Scientist: A tryptophan, set in a helix among charged residues, marks this site on the cyclic di-GMP-binding protein from Janthinobacterium. The binder is a nanobody, and both chains are numbered sequentially, with no antibody scheme.

The target sequence, possibly a single domain, is: MPISRLSFLAAMAACLLPAMAQEPVIAGDGTARQEMQQIVDVQSARDPDLRPYRTMLRGLDAYADHLQLAPAAPLRFMLLPSTPEDTLDDVTLHLSADNLSIPIPLSAEGTFVLSRDKTAYDANADLVSNKKRASLRWQPDIHTPGLPPNVRRLGDLRLECEVRWAVEQEQLSFIMRNFFRMAGGPCHSALIHVPFPSRHTLASVEARSSTRSMSVRLKEDLRRYVPPLHDRSWDDNTLLILTYASETMASGKHPAINIH

The starting nanobody is: QVQLVESGGGLVQPGGSLRLSCAASGFTFNIAYINWVRQPPGKGLEWVSGISVDGFLETYADSVEGRFTIIRDNDKKMVYLQMTSLKTEDTAVYYCAREGEYILFFVVSKKDVEGQGTQVTVSS

The predicted pose of the binder on its target:
Amino acid sequence: MPISRLSFLAAMAACLLPAMAQEPVIAGDGTARQEMQQIVDVQSARDPDLRPYRTMLRGLDAYADHLQLAPAAPLRFMLLPSTPEDTLDDVTLHLSADNLSIPIPLSAEGTFVLSRDKTAYDANADLVSNKKRASLRWQPDIHTPGLPPNVRRLGDLRLECEVRWAVEQEQLSFIMRNFFRMAGGPCHSALIHVPFPSRHTLASVEARSSTRSMSVRLKEDLRRYVPPLHDRSWDDNTLLILTYASETMASGKHPAINIH
Amino acid sequence: QVQLVESGGGLVQPGGSLRLSCAASGFTFNIAYINWVRQPPGKGLEWVSGISVDGFLETYADSVEGRFTIIRDNDKKMVYLQMTSLKTEDTAVYYCAREGEYILFFVVSKKDVEGQGTQVTVSS
Repeated sequence: MPISRLSFLAAMAACLLPAMAQEPVIAGDGTARQEMQQIVDVQSARDPDLRPYRTMLRGLDAYADHLQLAPAAPLRFMLLPSTPEDTLDDVTLHLSADNLSIPIPLSAEGTFVLSRDKTAYDANADLVSNKKRASLRWQPDIHTPGLPPNVRRLGDLRLECEVRWAVEQEQLSFIMRNFFRMAGGPCHSALIHVPFPSRHTLASVEARSSTRSMSVRLKEDLRRYVPPLHDRSWDDNTLLILTYASETMASGKHPAINIH
Repeated sequence: QVQLVESGGGLVQPGGSLRLSCAASGFTFNIAYINWVRQPPGKGLEWVSGISVDGFLETYADSVEGRFTIIRDNDKKMVYLQMTSLKTEDTAVYYCAREGEYILFFVVSKKDVEGQGTQVTVSS
């Protein structure tokens, strides 16, 4: 729509130079950065990546209903870029309705916590990012405390699946949704693969219990793996041990070593 | 308006591998559930595999599970079917199709298939 460009241009080369024509000699990066951030936010507001708050709260309901899978793990959510060209740079998140705009803090890794808020629920609020539609993935992030960063607990992944199913099932057709429900949900079928992301390129993933281990299938991108969620012969305390390729190849210099 | 263009088919020996491509246009791709279906010679359409929005759920027919992998690239608006350990029974015309009613019935009508398909022939 050229209207946003005309508003951009109506502030004259200042909008094209966001804040340049309307930025007197304002010292300090903070002021200029805030004006640039505001312009970016306005452009993204036309069609932002967002999720209905009520839908995300169904994830909290599923977490509570299946807490036995990961009784010590808190529920967080995580934003991820949808494509390699998408980025989390300067990403913001607000719980928004007509007369409501509450900032939701994001960690450096793009994680956040949701609380129940009756006012936001009744107002049918949205969780609104400053990124364009379809540029973000919104996933649960459930980790039993005390595990190394390269280790996941199978029960945690099973709970992530249940939370994600609760949030995502509305996007399916009626027939597809009922098919998965008749199968007990997607987290319980051998014919349904649920890939999980890795922050780093994988060399391998091993499922390990007290009595046995097996190799876990990797996706072709080597950035996702498919744990045996449906297979009850692996209990919830089964560990998934991720071995990273890029960490093995790139980590000739360990992060714990102080290099100046 | 809506277009799904399949490619990558060919003649391959049993045990071989092949990657099919599906190029999509004319709809909001990254919120669509995409399927591969196939039509063996002299038979009706049968469902092969499906992938949900952002790849959360990947589903496979029992006959291809473990041998075929569905892949989604939202940036390029592409879906792929990586086929390995191919069998003569995999000989078919392969189509990609948007979300539909097909999985529960394992029946796909021609009106639900938008492309021309790509021929895969597995033969010695």

How do they meet?

Colleague: The structures and binding effects here are all computed predictions, and none is measured. The nanobody's second binding loop, CDR2, lies against the target helix bearing that tryptophan, Trp165, and the strand after it forms backbone hydrogen bonds with target Leu191 and His193. CDR3 reaches target Ile175 and Phe179. Each mutant is built on, and compared with, the incumbent, the best design so far.

Scientist: What happens with Phe56Leu and Glu58Gln together, around CDR2?

Colleague: The pair is predicted to be very harmful. In the incumbent, Phe56 rests against target Arg164, Trp165, Glu168 and Val194. Glu58 hydrogen-bonds through its backbone to target His193 and forms salt bridges with Lys219 and Arg224. The mutant cannot be placed reliably. Losing either the ring or the charge could matter, and this pair doesn't separate them.

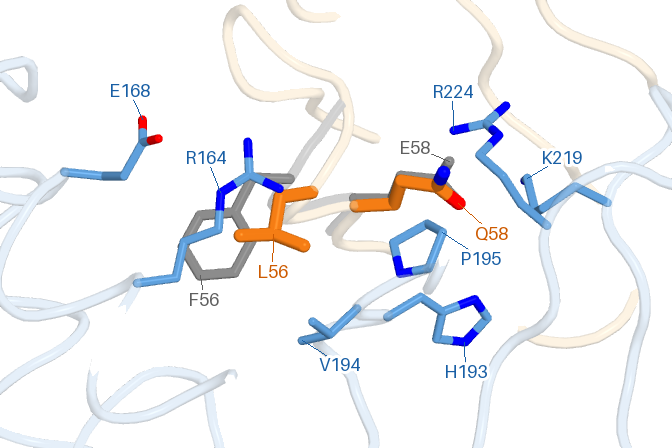
Phe56Leu and Glu58Gln are laid onto the incumbent's pose, old side chains gray and new ones orange, with target residues including Arg164, His193, Lys219 and Arg224 in blue. In every panel, a dashed line is a polar contact in that particular model; a bond that most other predictions lack is treated as absent in the text.

Scientist: And Phe56Gln alone?

Colleague: It too is predicted to be very harmful, even with Glu58 intact. No dependable pose emerges. A flexible, polar amide is probably a poor substitute for a flat ring against target Trp165 and Val194.

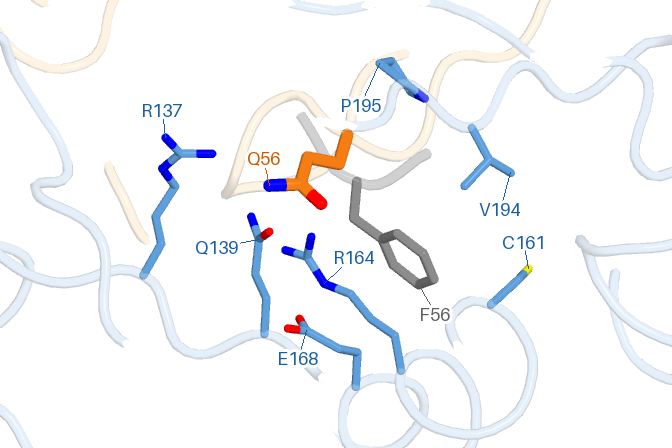
Phe56Gln is laid onto the incumbent's pose near target Arg164, Glu168 and Val194.

Scientist: What about Leu104Asp, in CDR3?

Colleague: That mutation is predicted to be harmful. Leucine leans on target Phe179, whereas the aspartate mutant's placement is uncertain. A charged group likely pays to shed water beside that nonpolar ring and gets little back.

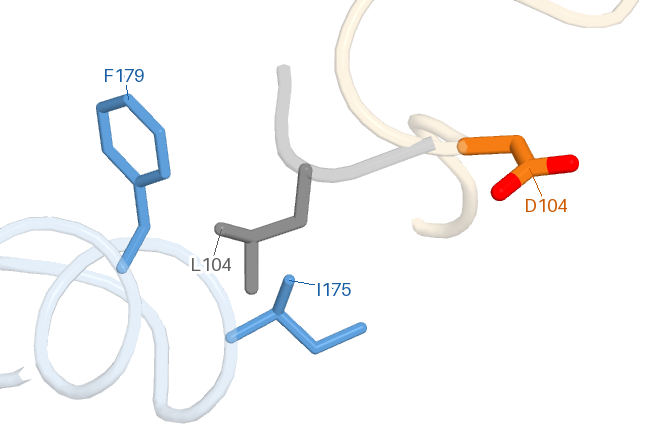
Leu104Asp is overlaid on the incumbent's pose beside target Ile175 and Phe179.

Scientist: How does Phe56Glu fare?

Colleague: The prediction is strongly harmful, so the starting design remains the incumbent. Without a trustworthy pose I can only infer why: glutamate gives up the aromatic packing and would bring negative charge near target Glu168, which nearby Arg164 apparently cannot make up for.

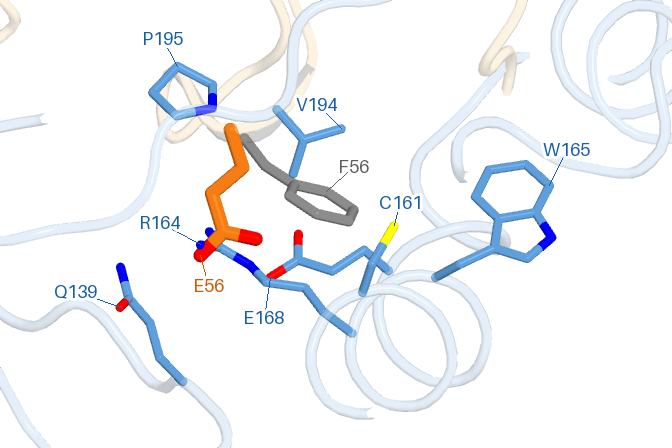
Phe56Glu is overlaid on the incumbent's pose among target Arg164, Trp165, Glu168 and Val194.

Scientist: What does Tyr33Phe do, in CDR1?

Colleague: It is predicted to be very helpful, and this mutant becomes the incumbent. Tyrosine touches target Leu172 and Met176, and phenylalanine keeps the Met176 contact. No new contact explains the gain. Removing the hydroxyl may avoid burying a polar group against a greasy surface.

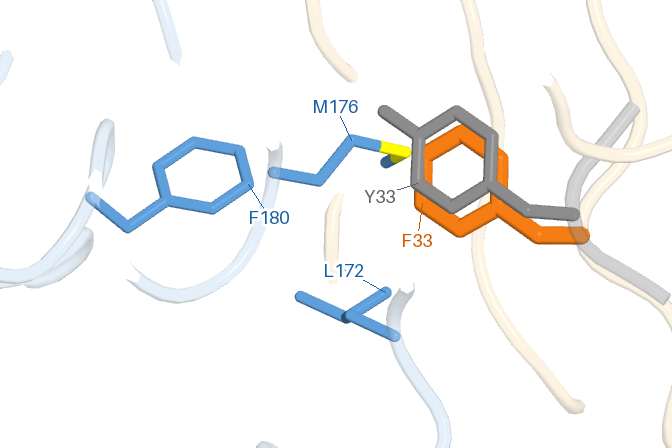
Tyr33Phe is shown with target Leu172, Met176 and Phe180.

Scientist: With Phe33 in place, what about Phe56Val plus Leu104Pro?

Colleague: Together they are predicted to be very harmful. In this incumbent, Phe56 also reaches target Cys161, and Leu104 lies against target Ile175. The mutant has no reliable pose. Valine is nonpolar but much smaller than phenylalanine, and proline could distort CDR3, though neither can be singled out.

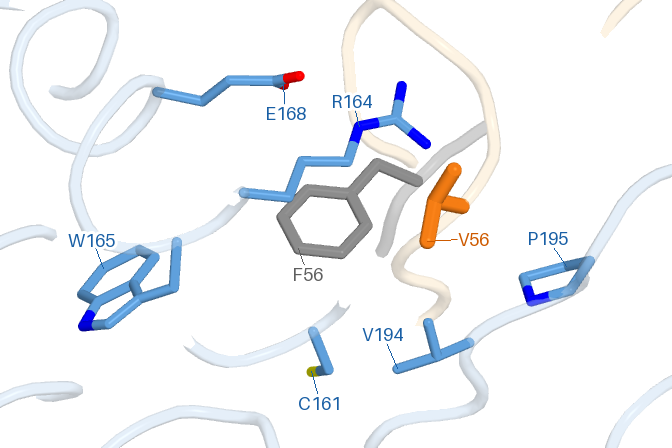
Phe56Val is laid onto the incumbent's pose near target Cys161, Trp165 and Val194.

Scientist: And Asn30Ser, in CDR1?

Colleague: It is predicted to be harmless, ranking about level with the incumbent, and is not carried forward. Either side chain only grazes target Ala134, which may explain the tolerance. The pose moves, and binder Ile103 and Leu104 lose their respective contacts with target Met176 and Ile175, at no evident net cost.

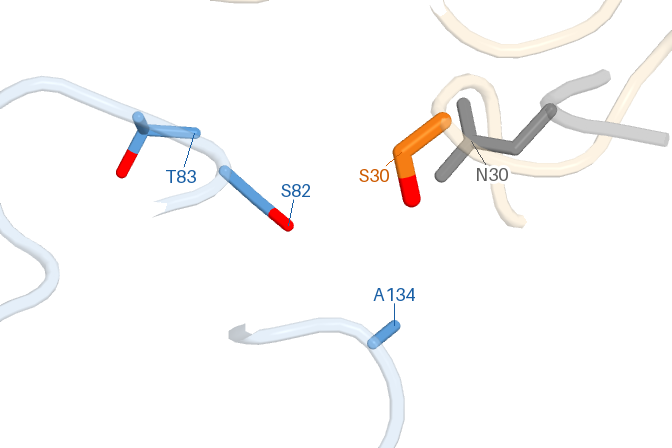
Asn30Ser is shown beside target Ser82, Thr83 and Ala134.

Scientist: What comes of combining Glu58Lys with Leu104Asp?

Colleague: A very harmful effect is predicted. Glu58 pairs with target Lys219, so a lysine there would face a like charge, while aspartate replaces the leucine lying on target Ile175. Both are plausible liabilities, but the mutant's placement is uncertain and the share due to Glu58Lys is unknown.

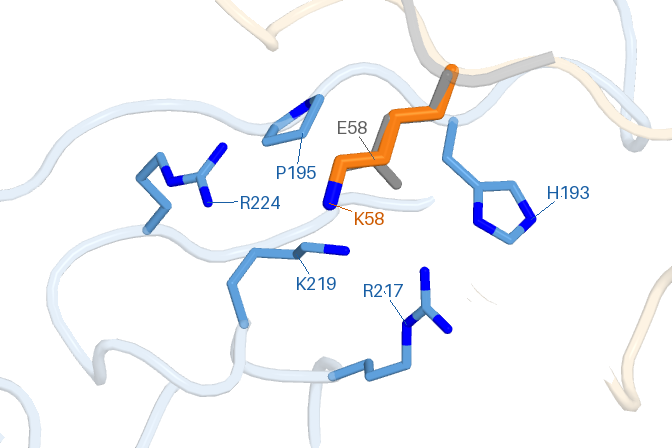
Glu58Lys is overlaid on the incumbent's pose near target His193, Arg217, Lys219 and Arg224.

Scientist: How about Phe56Asn?

Colleague: This mutant is predicted to be very harmful as well, and it finds no convincing pose. Asparagine is short and polar, and presumably cannot fill the space the ring occupies between target Cys161, Trp165 and Val194. That fits the glutamine and glutamate results.

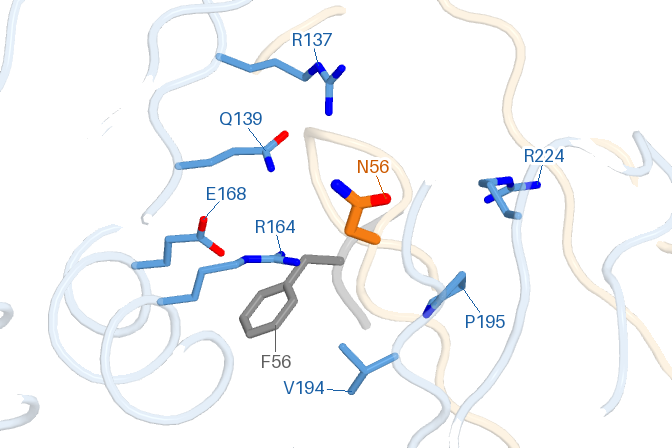
Phe56Asn is shown with target Arg164, Glu168 and Val194.

Scientist: What does Leu104Asp do by itself on the Phe33 incumbent?

Colleague: Here it is predicted to be very harmful. Leucine's contact with target Ile175 disappears, and aspartate finds no lasting partner. The nanobody shifts, and its Ile103 leaves target Met176. Asn30Ser loses those same contacts harmlessly, so the trouble may lie more in bringing a charge to this hydrophobic patch.

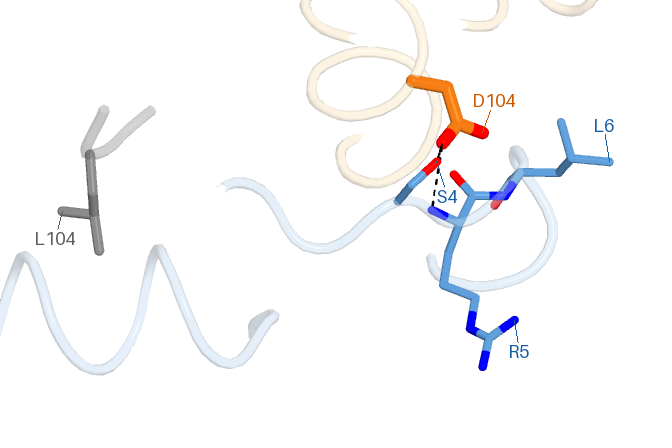
Leu104Asp is shown with the old binder laid onto the new pose, near target Ser4, Arg5 and Leu6.

Scientist: And Asp54Arg, in CDR2?

Colleague: The charge reversal is predicted to be very harmful. Aspartate sits against target Arg137 and forms a salt bridge with Arg164, although it is also close to the negative Glu168. The mutant cannot be positioned with confidence. A long, positive side chain would probably crowd and repel the target's arginines.

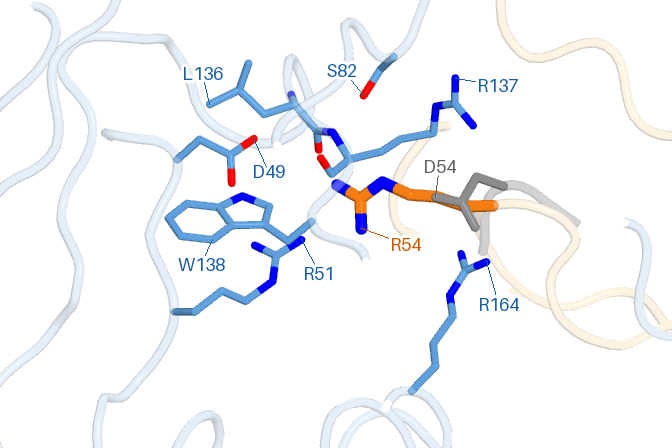
Asp54Arg is laid onto the incumbent's pose near target Arg137, Trp138 and Arg164.

Scientist: What about Asp54Gly?

Colleague: Again the prediction is very harmful, with no dependable pose. Glycine offers no side chain to target Arg137 or Arg164, and may also loosen the loop. Avoiding bulk and positive charge seems not to be enough.

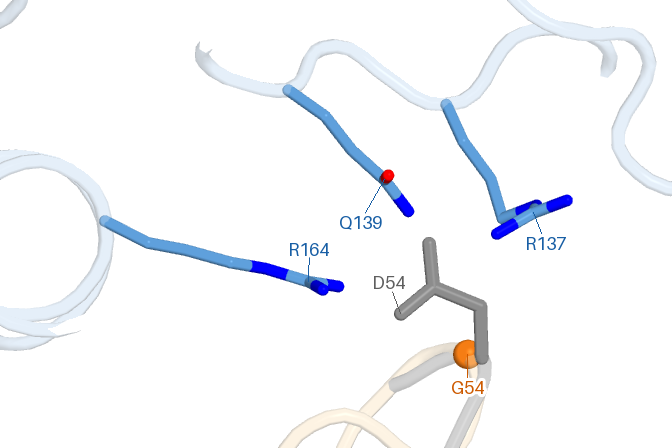
Asp54Gly is shown with target Arg137, Gln139 and Arg164.

Scientist: And Asp54Ser?

Colleague: Serine is predicted to be harmless, with about the same standing, so the incumbent keeps aspartate. The pose adjusts, and the salt bridge gives way to hydrogen bonds with target Arg164 and Glu168. Those bonds, plus relief from repulsion by Glu168, may balance the loss. The position appears to need a small polar side chain, charged or not.

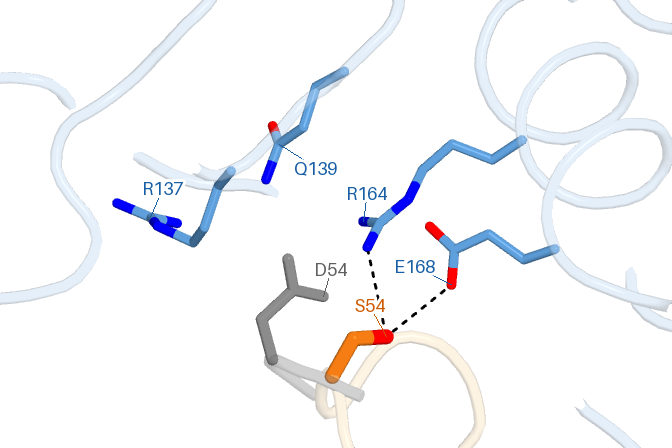
Asp54Ser is shown among target Arg137, Arg164 and Glu168.

Scientist: What does Ser52Phe do, in the same loop?

Colleague: It is predicted to be helpful, and joins Phe33 in a new incumbent. Serine has no consistent contact with the target, while phenylalanine reaches target Glu168, Gln171 and Leu172. The ring probably fills unused space, covering the leucine and the nonpolar stems of its polar neighbours.

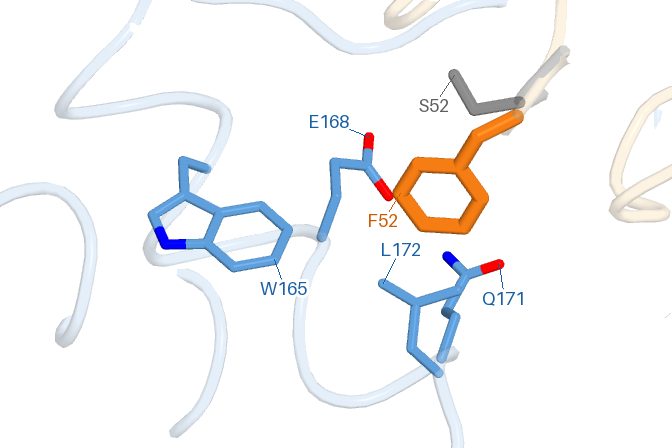
Ser52Phe is shown with target Trp165, Glu168, Gln171 and Leu172.

Scientist: How do Ile31His in CDR1 and Gly100Lys in CDR3 fare together?

Colleague: The combination is predicted to be helpful, and both are carried forward. Position 31 trades a faint contact with target Gln171 for faint ones with Arg133 and Ala134. Gly100 brushes target Met176, whereas lysine has no steady partner. Elsewhere, binder Val53 gains contact with target Glu168, binder Glu101 with Ser173, and binder Tyr102 with Ile175. The benefit may be indirect, through resettled loops, and cannot be assigned to either mutation.

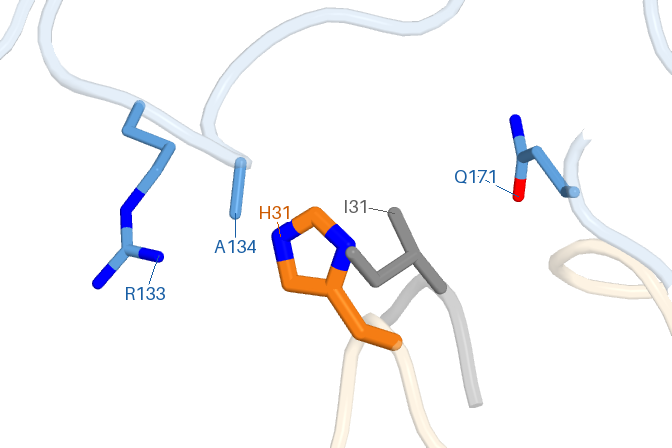
Ile31His is shown near target Arg133, Ala134 and Gln171.

Scientist: Which design ranks highest overall?

Colleague: The one carrying Ile31His, Tyr33Phe, Ser52Phe and Gly100Lys. It is predicted to be far better than the start, with a confidently modelled interface in which Phe33 now rests on target Leu172 and Phe52 on target Met176.

Its sequence is: QVQLVESGGGLVQPGGSLRLSCAASGFTFNHAFINWVRQPPGKGLEWVSGIFVDGFLETYADSVEGRFTIIRDNDKKMVYLQMTSLKTEDTAVYYCAREKEYILFFVVSKKDVEGQGTQVTVSS

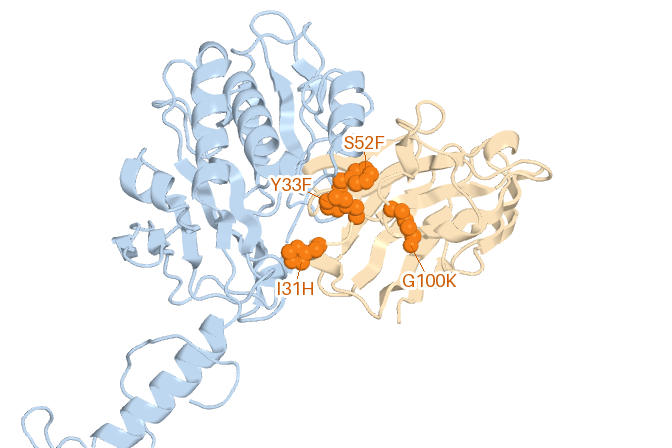
The whole final complex has the target in pale blue and the binder in pale orange, with side chains that differ from the start as orange spheres.

Scientist: So what does this target want from a binder?

Colleague: The predictions favor phenylalanine at binder position 56, against target Trp165 and Val194, and phenylalanines at 33 and 52 over target Leu172 and Met176. They favor a nonpolar side chain such as leucine at binder 104, by the target helix bearing Ile175 and Phe179, and a small polar one, aspartate or serine, at binder 54 near target Arg137 and Arg164. The best design also keeps its backbone pairing with target Leu191 and His193, and its Glu58 opposite target Lys219, although no mutant isolates that charge.

They argue against smaller or polar replacements at binder 56, aspartate at 104, and arginine or glycine at 54. Binder positions 30, 31 and 100, which have little contact with the target when mutated, appear to leave more room for variation.